Mutating a minibinder against a DUF2507 domain-containing protein from Bacillaceae

Target sequence: MAKEKEEQEQIVQLDSSITVFGYELIRDVLLGDILGSDAADILYWGGKSLARRFPCVDADELSAFFIEAGWGQIELVKEHKKEMIYRLSGGLTKRRFDIQTDPAFTLESGFLAEQTAARFDTPAEAICHLNKRGKHVDITVKWE

Starting binder sequence: STVPEILDEVLKHPKFQEIMKLLPKPMSEFIKIALNMMAEKVKNDPEKYEKYKKFLEDVMEFLNQ

Predicted starting complex, target first:
């Protein structure tokens, strides 16, 4: 009993800052060092690949995934017939603006594009617009 | 050994799999996706290929400690 509790407590005490730091090392350092300017495109297609492994069927699942993935808080702020605008914000997003002048959000954009494509059964693409003062990102997803 | 061969060894290594279990699923899947996409992206660029090969060899050295 006491031994099992200690093992469970050690597992639960996983440091979430390691997850955020790991994304920074992989996304911004490793990929940038090896791929240079191609890193942003690889991340966009990687986001689409990740979306196929983690389908999100509603806004609650999408929000929960962004939190679990360490990507921040995502909300739908505007919806039109063939366009959605999401806002990505929160402390994790703010951190990326604090560390980099022009952080790339192509991973998150590709994820949203593919989730949208799956929802409407048609190709979708996404672009992002950084708000450096507000330290949030608006991601526009369009489909045909 | 080629990049695809070393990458396969990394992905199947017991210590690598153990480390992946400690991470949130979205992060562990992202790492596997990134490693595979890098292998595809570098295959036609000799300089980047050798950099990535060296990285994978260092990972294997760490895993085998």
């Amino acid at each position: 009993m006491a031994k099992e509790k200690e093992e469970q407590e050690q597992i639960v005490q996983l440091d979430s800052s390691i997850t955020v730091f790991g994304y920074e090392l992989i996304r911004d350092v490793l990929l940038g060092d090896i791929l240079g300017s191609d890193a942003a495109d690889i991340l966009y297609w990687g986001g689409k690949s990740l979306a196929r492994r983690f389908p999100c069927v509603d806004a609650d699942e999408l929000s929960a995934f962004f939190i679990e993935a360490g990507w921040g808080q995502i909300e739908l702020v505007k919806e039109h017939k063939k366009e959605m605008i999401y806002r990505l914000s929160g402390g994790l997003t703010k951190r990326r603006f604090d560390i980099q002048t022009d952080p790339a959000f192509t991973l998150e954009s590709g994820f949203l594009a593919e989730q949208t494509a799956a929802r409407f059964d048609t190709p979708a693409e996404a672009i992002c617009h950084l708000n450096k003062r507000g330290k949030h990102v608006d991601i526009t997803v369009k489909w045909e | 050994s080629t990049v695809p061969e070393i990458l396969d060894e990394v992905l199947k290594h017991p210590k690598f799999q153990e480390i992946m279990k400690l991470l949130p699923k979205p992060m562990s899947e992202f790492i596997k996706i990134a490693l595979n996409m890098m292998a595809e992206k570098v295959k036609n660029d000799p300089e980047k290929y050798e950099k990535y090969k060296k990285f994978l060899e260092d990972v294997m050295e760490f895993l085998n400690q």

All structures and effects on binding described here were predicted by computer, and none was measured.

1. The first variant carried M37A, in helix 3 of the binder, where Met37 lay against the target's Ile42, Trp45 and Gly46. If this mutation were made, binding would probably be compromised, so the starting sequence remained the working design. The variant could not be placed on the target with confidence. Alanine was presumably too short to cover the surface that the long, nonpolar methionine had reached.

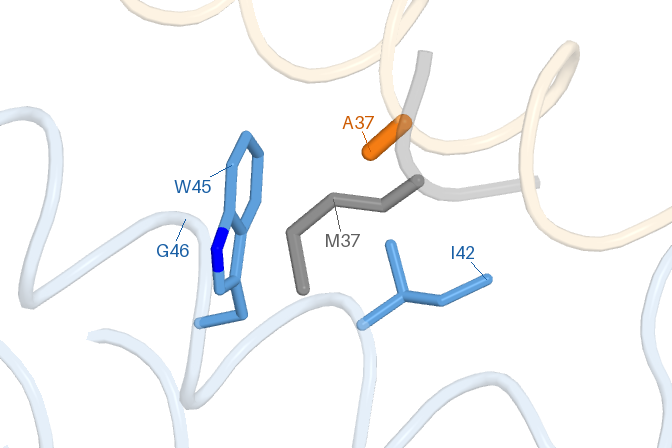
M37A, with the old side chain in gray, the new one in orange, and target residues Ile42, Trp45 and Gly46 in blue. Here and below, any dashes link polar atoms that lie close in one sampled model; the discussion ignores those that don't recur across predictions.

2. K48M changed a lysine in helix 4 that formed a salt bridge with target Asp38, touched target Leu35 and donated a hydrogen bond to that leucine's backbone. The mutation seemed to leave predicted affinity much lower and was dropped. No reliable binding pose emerged. Methionine has roughly the reach of lysine but neither its charge nor its donor group, which suggested that the polar tip mattered.

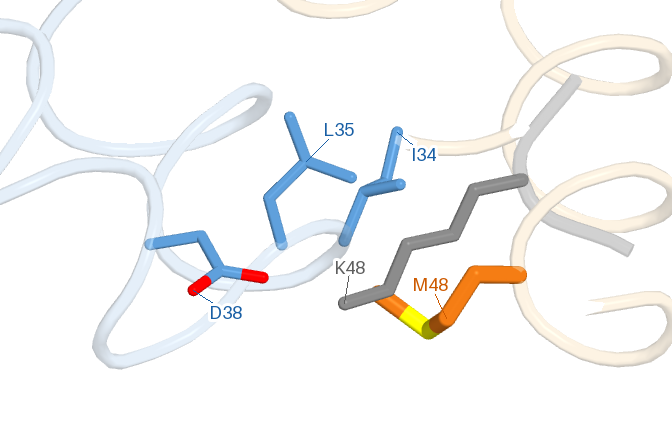
K48M beside target residues Ile34, Leu35 and Asp38.

3. Y52H replaced a helix 4 tyrosine that rested on target Ile34. This variant was predicted to be a far weaker binder than the working design and was set aside. Its contacts could not be assigned reliably. The smaller, more polar histidine ring may have been a poor partner for the hydrocarbon side chain of isoleucine.

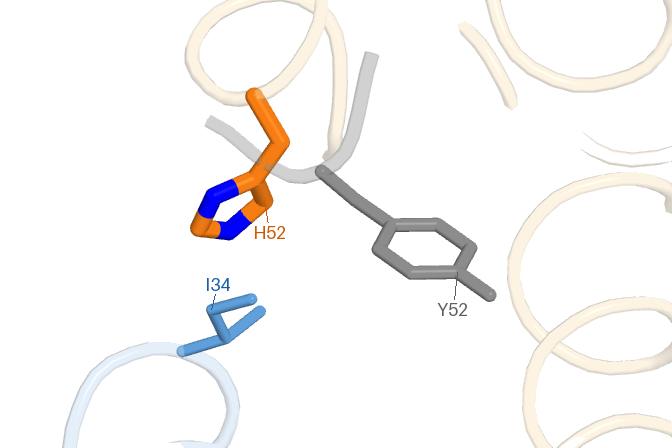
Y52H overlaid on the earlier pose, with target Ile34.

4. P24D altered the binder loop just before helix 3, where Pro24 only grazed the target's Thr19 and Glu68. The computed verdict was greatly reduced binding, and proline stayed. The arrangement of the complex became uncertain. Such light contacts hardly explained the loss, but proline restricts the backbone and may have held the loop in shape. Repulsion between aspartate and target Glu68 could have added to the cost.

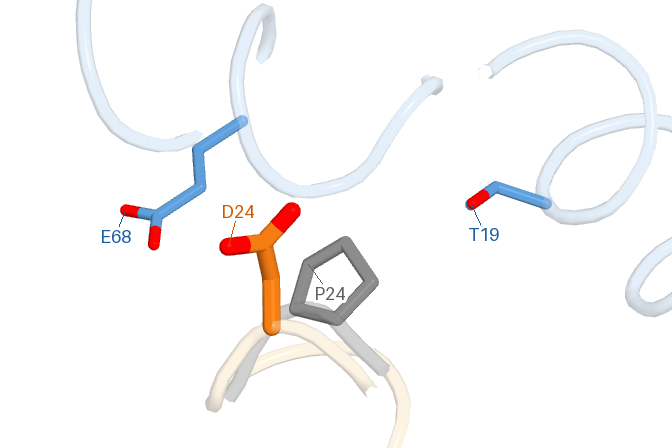
P24D overlaid on the earlier pose, with target Thr19 and Glu68.

5. K25E reversed the charge of a helix 3 residue that leaned on target Phe54. With this mutation, binding would probably be about the same, and the working design kept its lysine. Glutamate lay against Phe54 as well. The contact likely depended on the methylene groups common to both side chains, with little regard for the charge at the end.

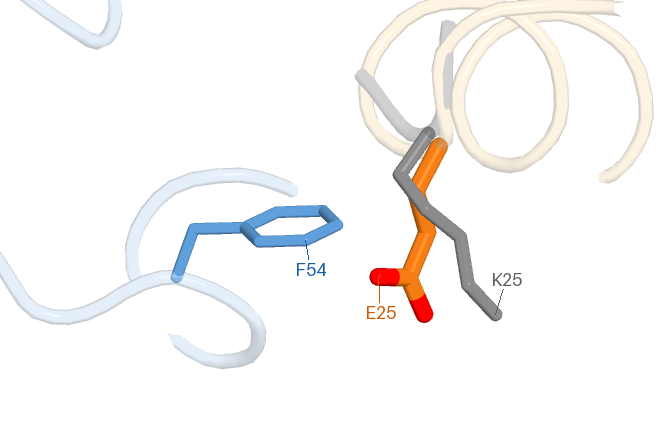
K25E next to target Phe54.

6. Y52R exchanged the binder tyrosine on target Ile34 for a long, positively charged residue. Modelled affinity appeared to be lower, and the mutation was not kept. No dependable pose was found. Together with the histidine variant, this suggested that the starting design benefited from a large aromatic ring here, either to cover Ile34 or to support the binder's own fold.

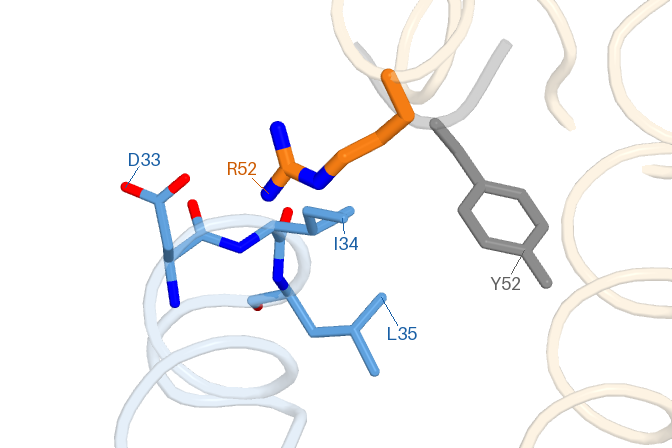
Y52R overlaid on the earlier pose, with target Asp33, Ile34 and Leu35.

7. L22K put a charge into helix 2, in place of a leucine that had no consistent contact with the target. The variant was expected to bind much more weakly than the working design and was discarded. Its position on the target was unresolved, and the original contacts offered no explanation. One possibility was that leucine helped pack the binder's helices together in a way that lysine could not.

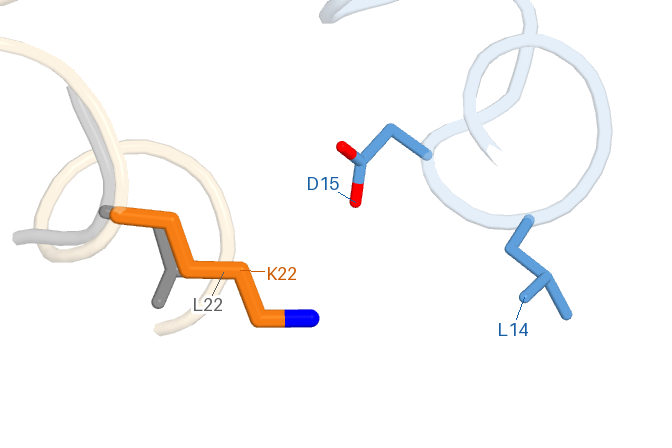
L22K with target residues Leu14 and Asp15.

8. K41Q removed the charge from a helix 3 lysine lying along the target's Leu35, Asp38 and Ile42. The prediction was essentially unchanged binding, so lysine was retained. Glutamine touched only Ile42. In this pose, a fairly long neutral side chain apparently served as well as a charged one.

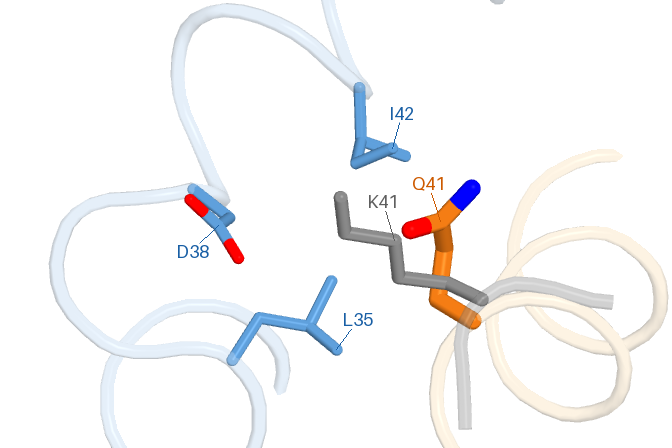
K41Q with target residues Leu35, Asp38 and Ile42.

9. K48R substituted arginine for the helix 4 lysine that paired with target Asp38 and met both the side chain and backbone of target Leu35. If this mutation were made, binding would probably be greatly improved, and the variant became the working design. Arginine kept the salt bridge but gave up the Leu35 contacts, and the binder shifted. Its Pro24 now met target Tyr23, its Met27 reached target Arg27, and its Phe30 moved from target Tyr23 to Leu31, while its Met38 left target Leu31 and Ile34. Arginine is longer than lysine, and its guanidinium group pairs well with a carboxylate. It may have held Asp38 while letting the rest of the binder settle more favorably.

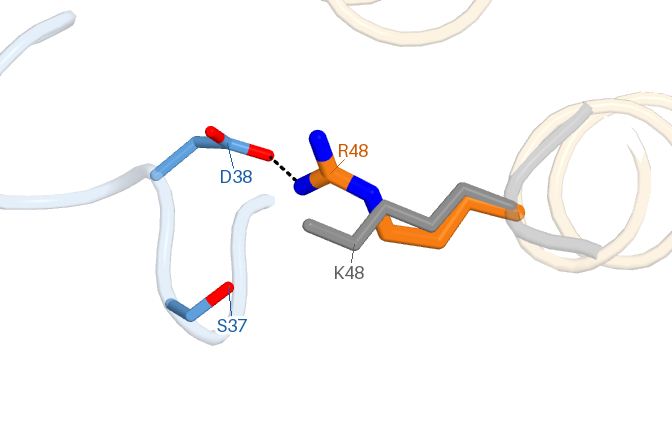
K48R with target Ser37 and Asp38, the old binder overlaid on the new pose.

10. P24I replaced the loop proline, which now sat against the target's Tyr23 and Ala69. The mutation appeared to leave computed affinity far lower and was rejected. No trustworthy pose was obtained. Since a charged and a nonpolar replacement had both fared badly, the likely requirement was proline's compact ring and the constraint it placed on the loop.

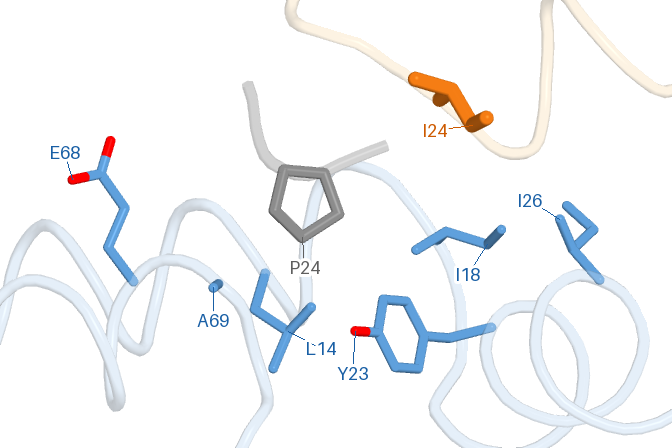
P24I overlaid on the earlier pose, with target residues including Ile18, Tyr23 and Ala69.

11. A34R introduced a large side chain into helix 3, where alanine just brushed the target's Leu35 and Ile42. This variant was modelled as a much weaker binder than the working design, and alanine stayed. The complex had no well-defined arrangement. There was probably too little room for arginine, and burying its charge among nonpolar target residues would also have been costly.

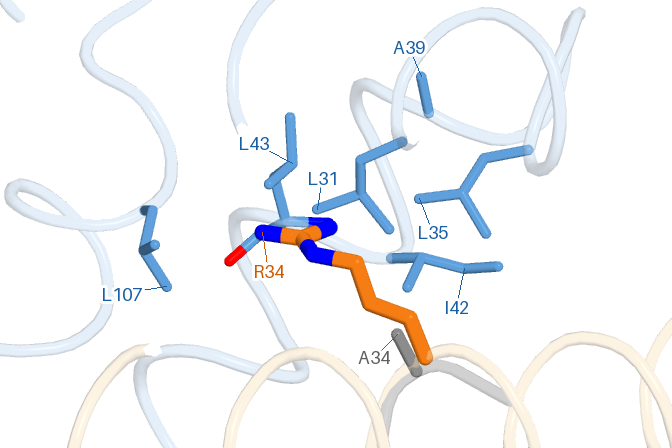
A34R overlaid on the earlier pose, with target residues including Leu31, Leu35, Ile42 and Leu43.

12. M38L changed a helix 3 methionine that contacted the target's Leu35, Asp38 and Ile42. The computed verdict was improved binding, and M38L joined K48R in the working design. Leucine kept Leu35 and Ile42 but touched target Ile34 in place of Asp38, so its partners were all aliphatic. Its branched shape may have fitted this patch better, and with fewer rotatable bonds than methionine it had less freedom to lose on binding.

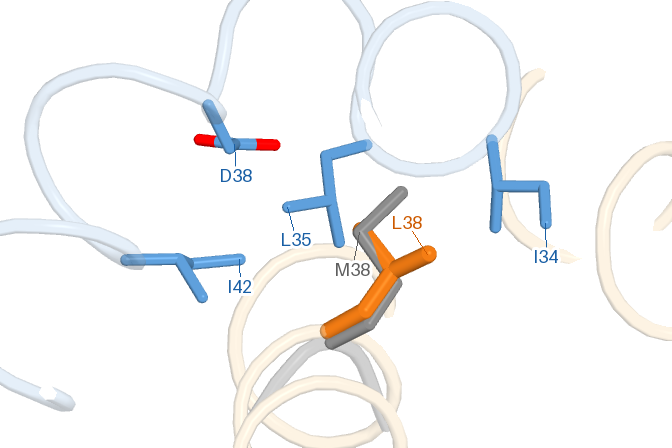
M38L among target residues Ile34, Leu35, Asp38 and Ile42.

13. F55I removed an aromatic ring in helix 4 that rested on target Ile34. Binding would probably be little affected by this mutation, which was not carried forward. Isoleucine made no lasting contact with the target, while binder Leu38 picked up target Asp38. The ring's contact therefore seemed to contribute little.

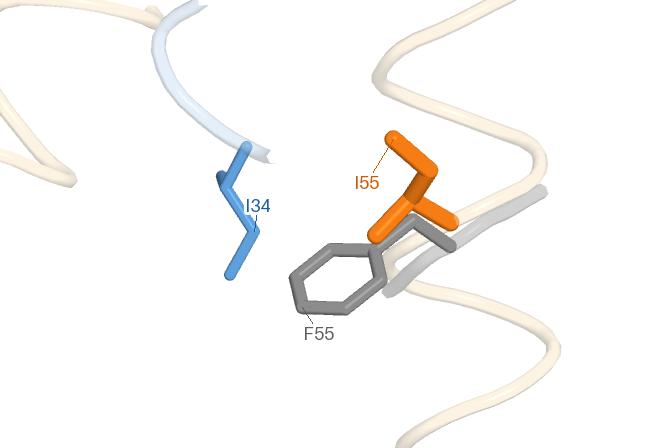
F55I near target Ile34.

14. M37G removed the helix 3 side chain that covered the target's Ile42, Trp45 and Gly46. Predicted affinity came out far lower, and methionine was kept. As with alanine, the binder could not be positioned reliably. Both results pointed to a need for nonpolar bulk here, and the flexibility of glycine may also have destabilized the helix.

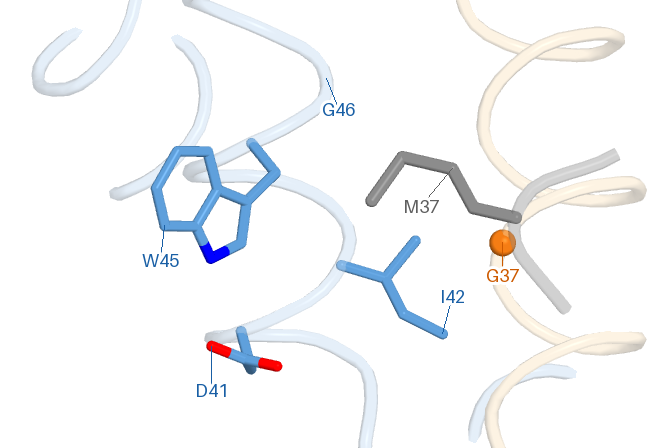
M37G with target residues Asp41, Ile42, Trp45 and Gly46.

15. R48T put a short, neutral residue in place of the binder arginine paired with target Asp38. The variant was predicted to be a far weaker binder than the working design, which kept arginine. Threonine touched target Ile34, the salt bridge was gone, and the pose shifted. Binder Tyr52 and Phe55 gained target Ile34 and Leu30, respectively. At the other end, binder Leu22 lost its backbone hydrogen bond to target Ile18, and binder Leu23 and Pro24 came away from target Ile18 and Tyr23. Like K48M, this suggested that a long, positive side chain at position 48 helped set the placement of the whole binder.

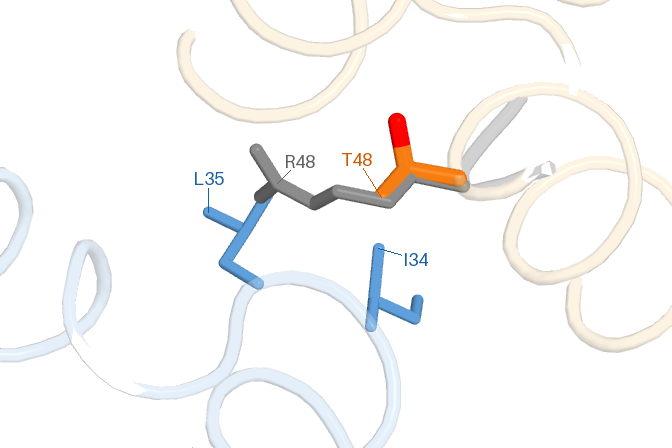
R48T with target Ile34 and Leu35, the old binder overlaid on the new pose.

16. K41A shortened the helix 3 lysine, which by now lay along the target's Asp38 and Ile42 and formed a salt bridge with target Asp41. The modelled verdict was sharply reduced binding, and the mutation was dropped. Alanine touched target Leu35 and Ile42 in a shifted pose. Binder Phe30 gained target Tyr23, and binder Leu38 gained target Leu30 and Leu31. However, binder Leu22 lost its hydrogen bond to target Ile18, and binder Pro24 left target Tyr23 and Ala69. Because neutral glutamine had been tolerated earlier, length may have mattered more than charge, or the charge may have become useful only once the salt bridge had formed.

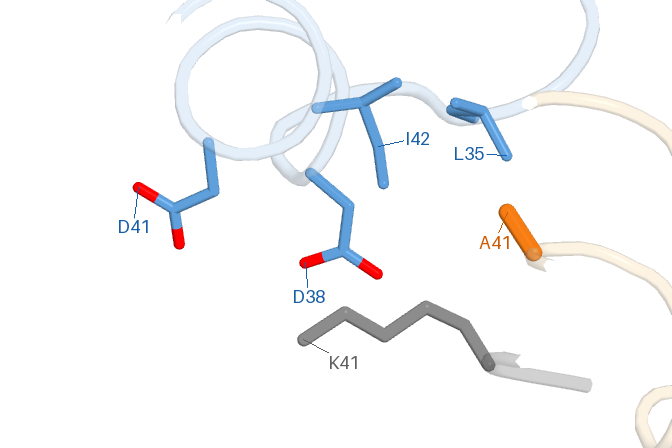
K41A with target residues Leu35, Asp38, Asp41 and Ile42.

17. F55N exchanged the helix 4 phenylalanine on target Ile34 for a small polar residue. If this mutation were made, binding would probably stay about where it was, and the working design was left alone. Asparagine only skimmed target Asp33 and Ile34, while the binder's Leu22, Leu38 and Tyr52 gained packing against target Ile18, Asp38 and Ile34, respectively. These adjustments may have offset a small loss, but the tolerance of both isoleucine and asparagine suggested a peripheral position.

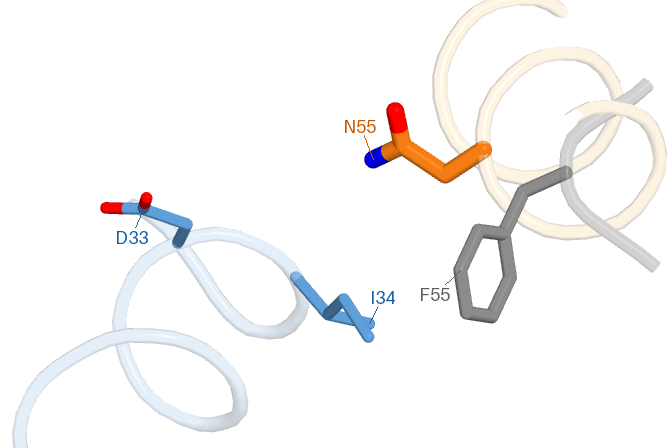
F55N near target Asp33 and Ile34.

18. E29D shortened a helix 3 glutamate that formed a salt bridge with target Arg53 and lay against target Phe54. The mutation seemed to leave predicted affinity lower and was not adopted. Aspartate still touched Phe54 but lost the salt bridge, and binder Pro26 parted from target Glu68. The charge was the same, so the likely cause was reach: with one methylene fewer, the carboxylate fell short of the arginine.

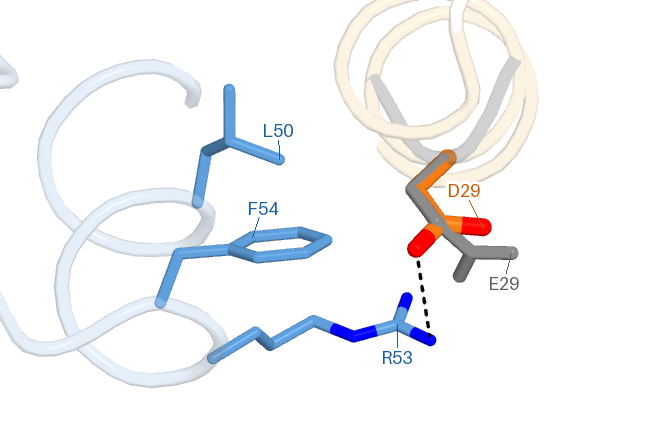
E29D with target residues Leu50, Arg53 and Phe54.

The best design carried K48R and M38L and was predicted to bind far better than the starting sequence, with a confidently modelled interface.

Final binder sequence: STVPEILDEVLKHPKFQEIMKLLPKPMSEFIKIALNMLAEKVKNDPERYEKYKKFLEDVMEFLNQ

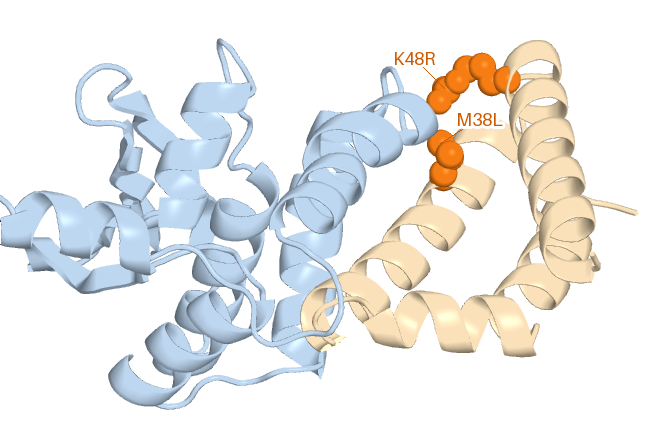
The whole final complex, with the target in pale blue, the binder in pale orange, and the side chains changed by M38L and K48R as orange spheres.

The predictions favored a binder that laid the nonpolar face of helix 3 across the target's helices. That face did best with a long hydrophobic residue at position 37, over target Ile42, Trp45 and Gly46, and with leucine at 38, against target Ile34, Leu35 and Ile42. A small residue appeared to suit position 34. Binder Pro26, Met27, Phe30 and Ile33 completed the face, although their contributions were not tested by mutation.

Around this core, the predictions favored charged side chains long enough to reach their partners: binder Arg48 for target Asp38, binder Glu29 for target Arg53, and binder Lys41 for target Asp41, where length may have counted as much as charge. They also favored keeping the binder's loop residue Pro24 and its Leu22, whose backbone hydrogen-bonded to target Ser17 and Ile18 in the final complex. Binder Tyr52 was preferred to histidine or arginine in the starting design, though it made no steady contact in the final one, while positions 25 and 55 tolerated the replacements tried. The changes to avoid were shortening the side chains at 29, 37 or 41, removing the positive charge at 48, replacing the proline at 24, and placing a long, charged residue at 22 or 34.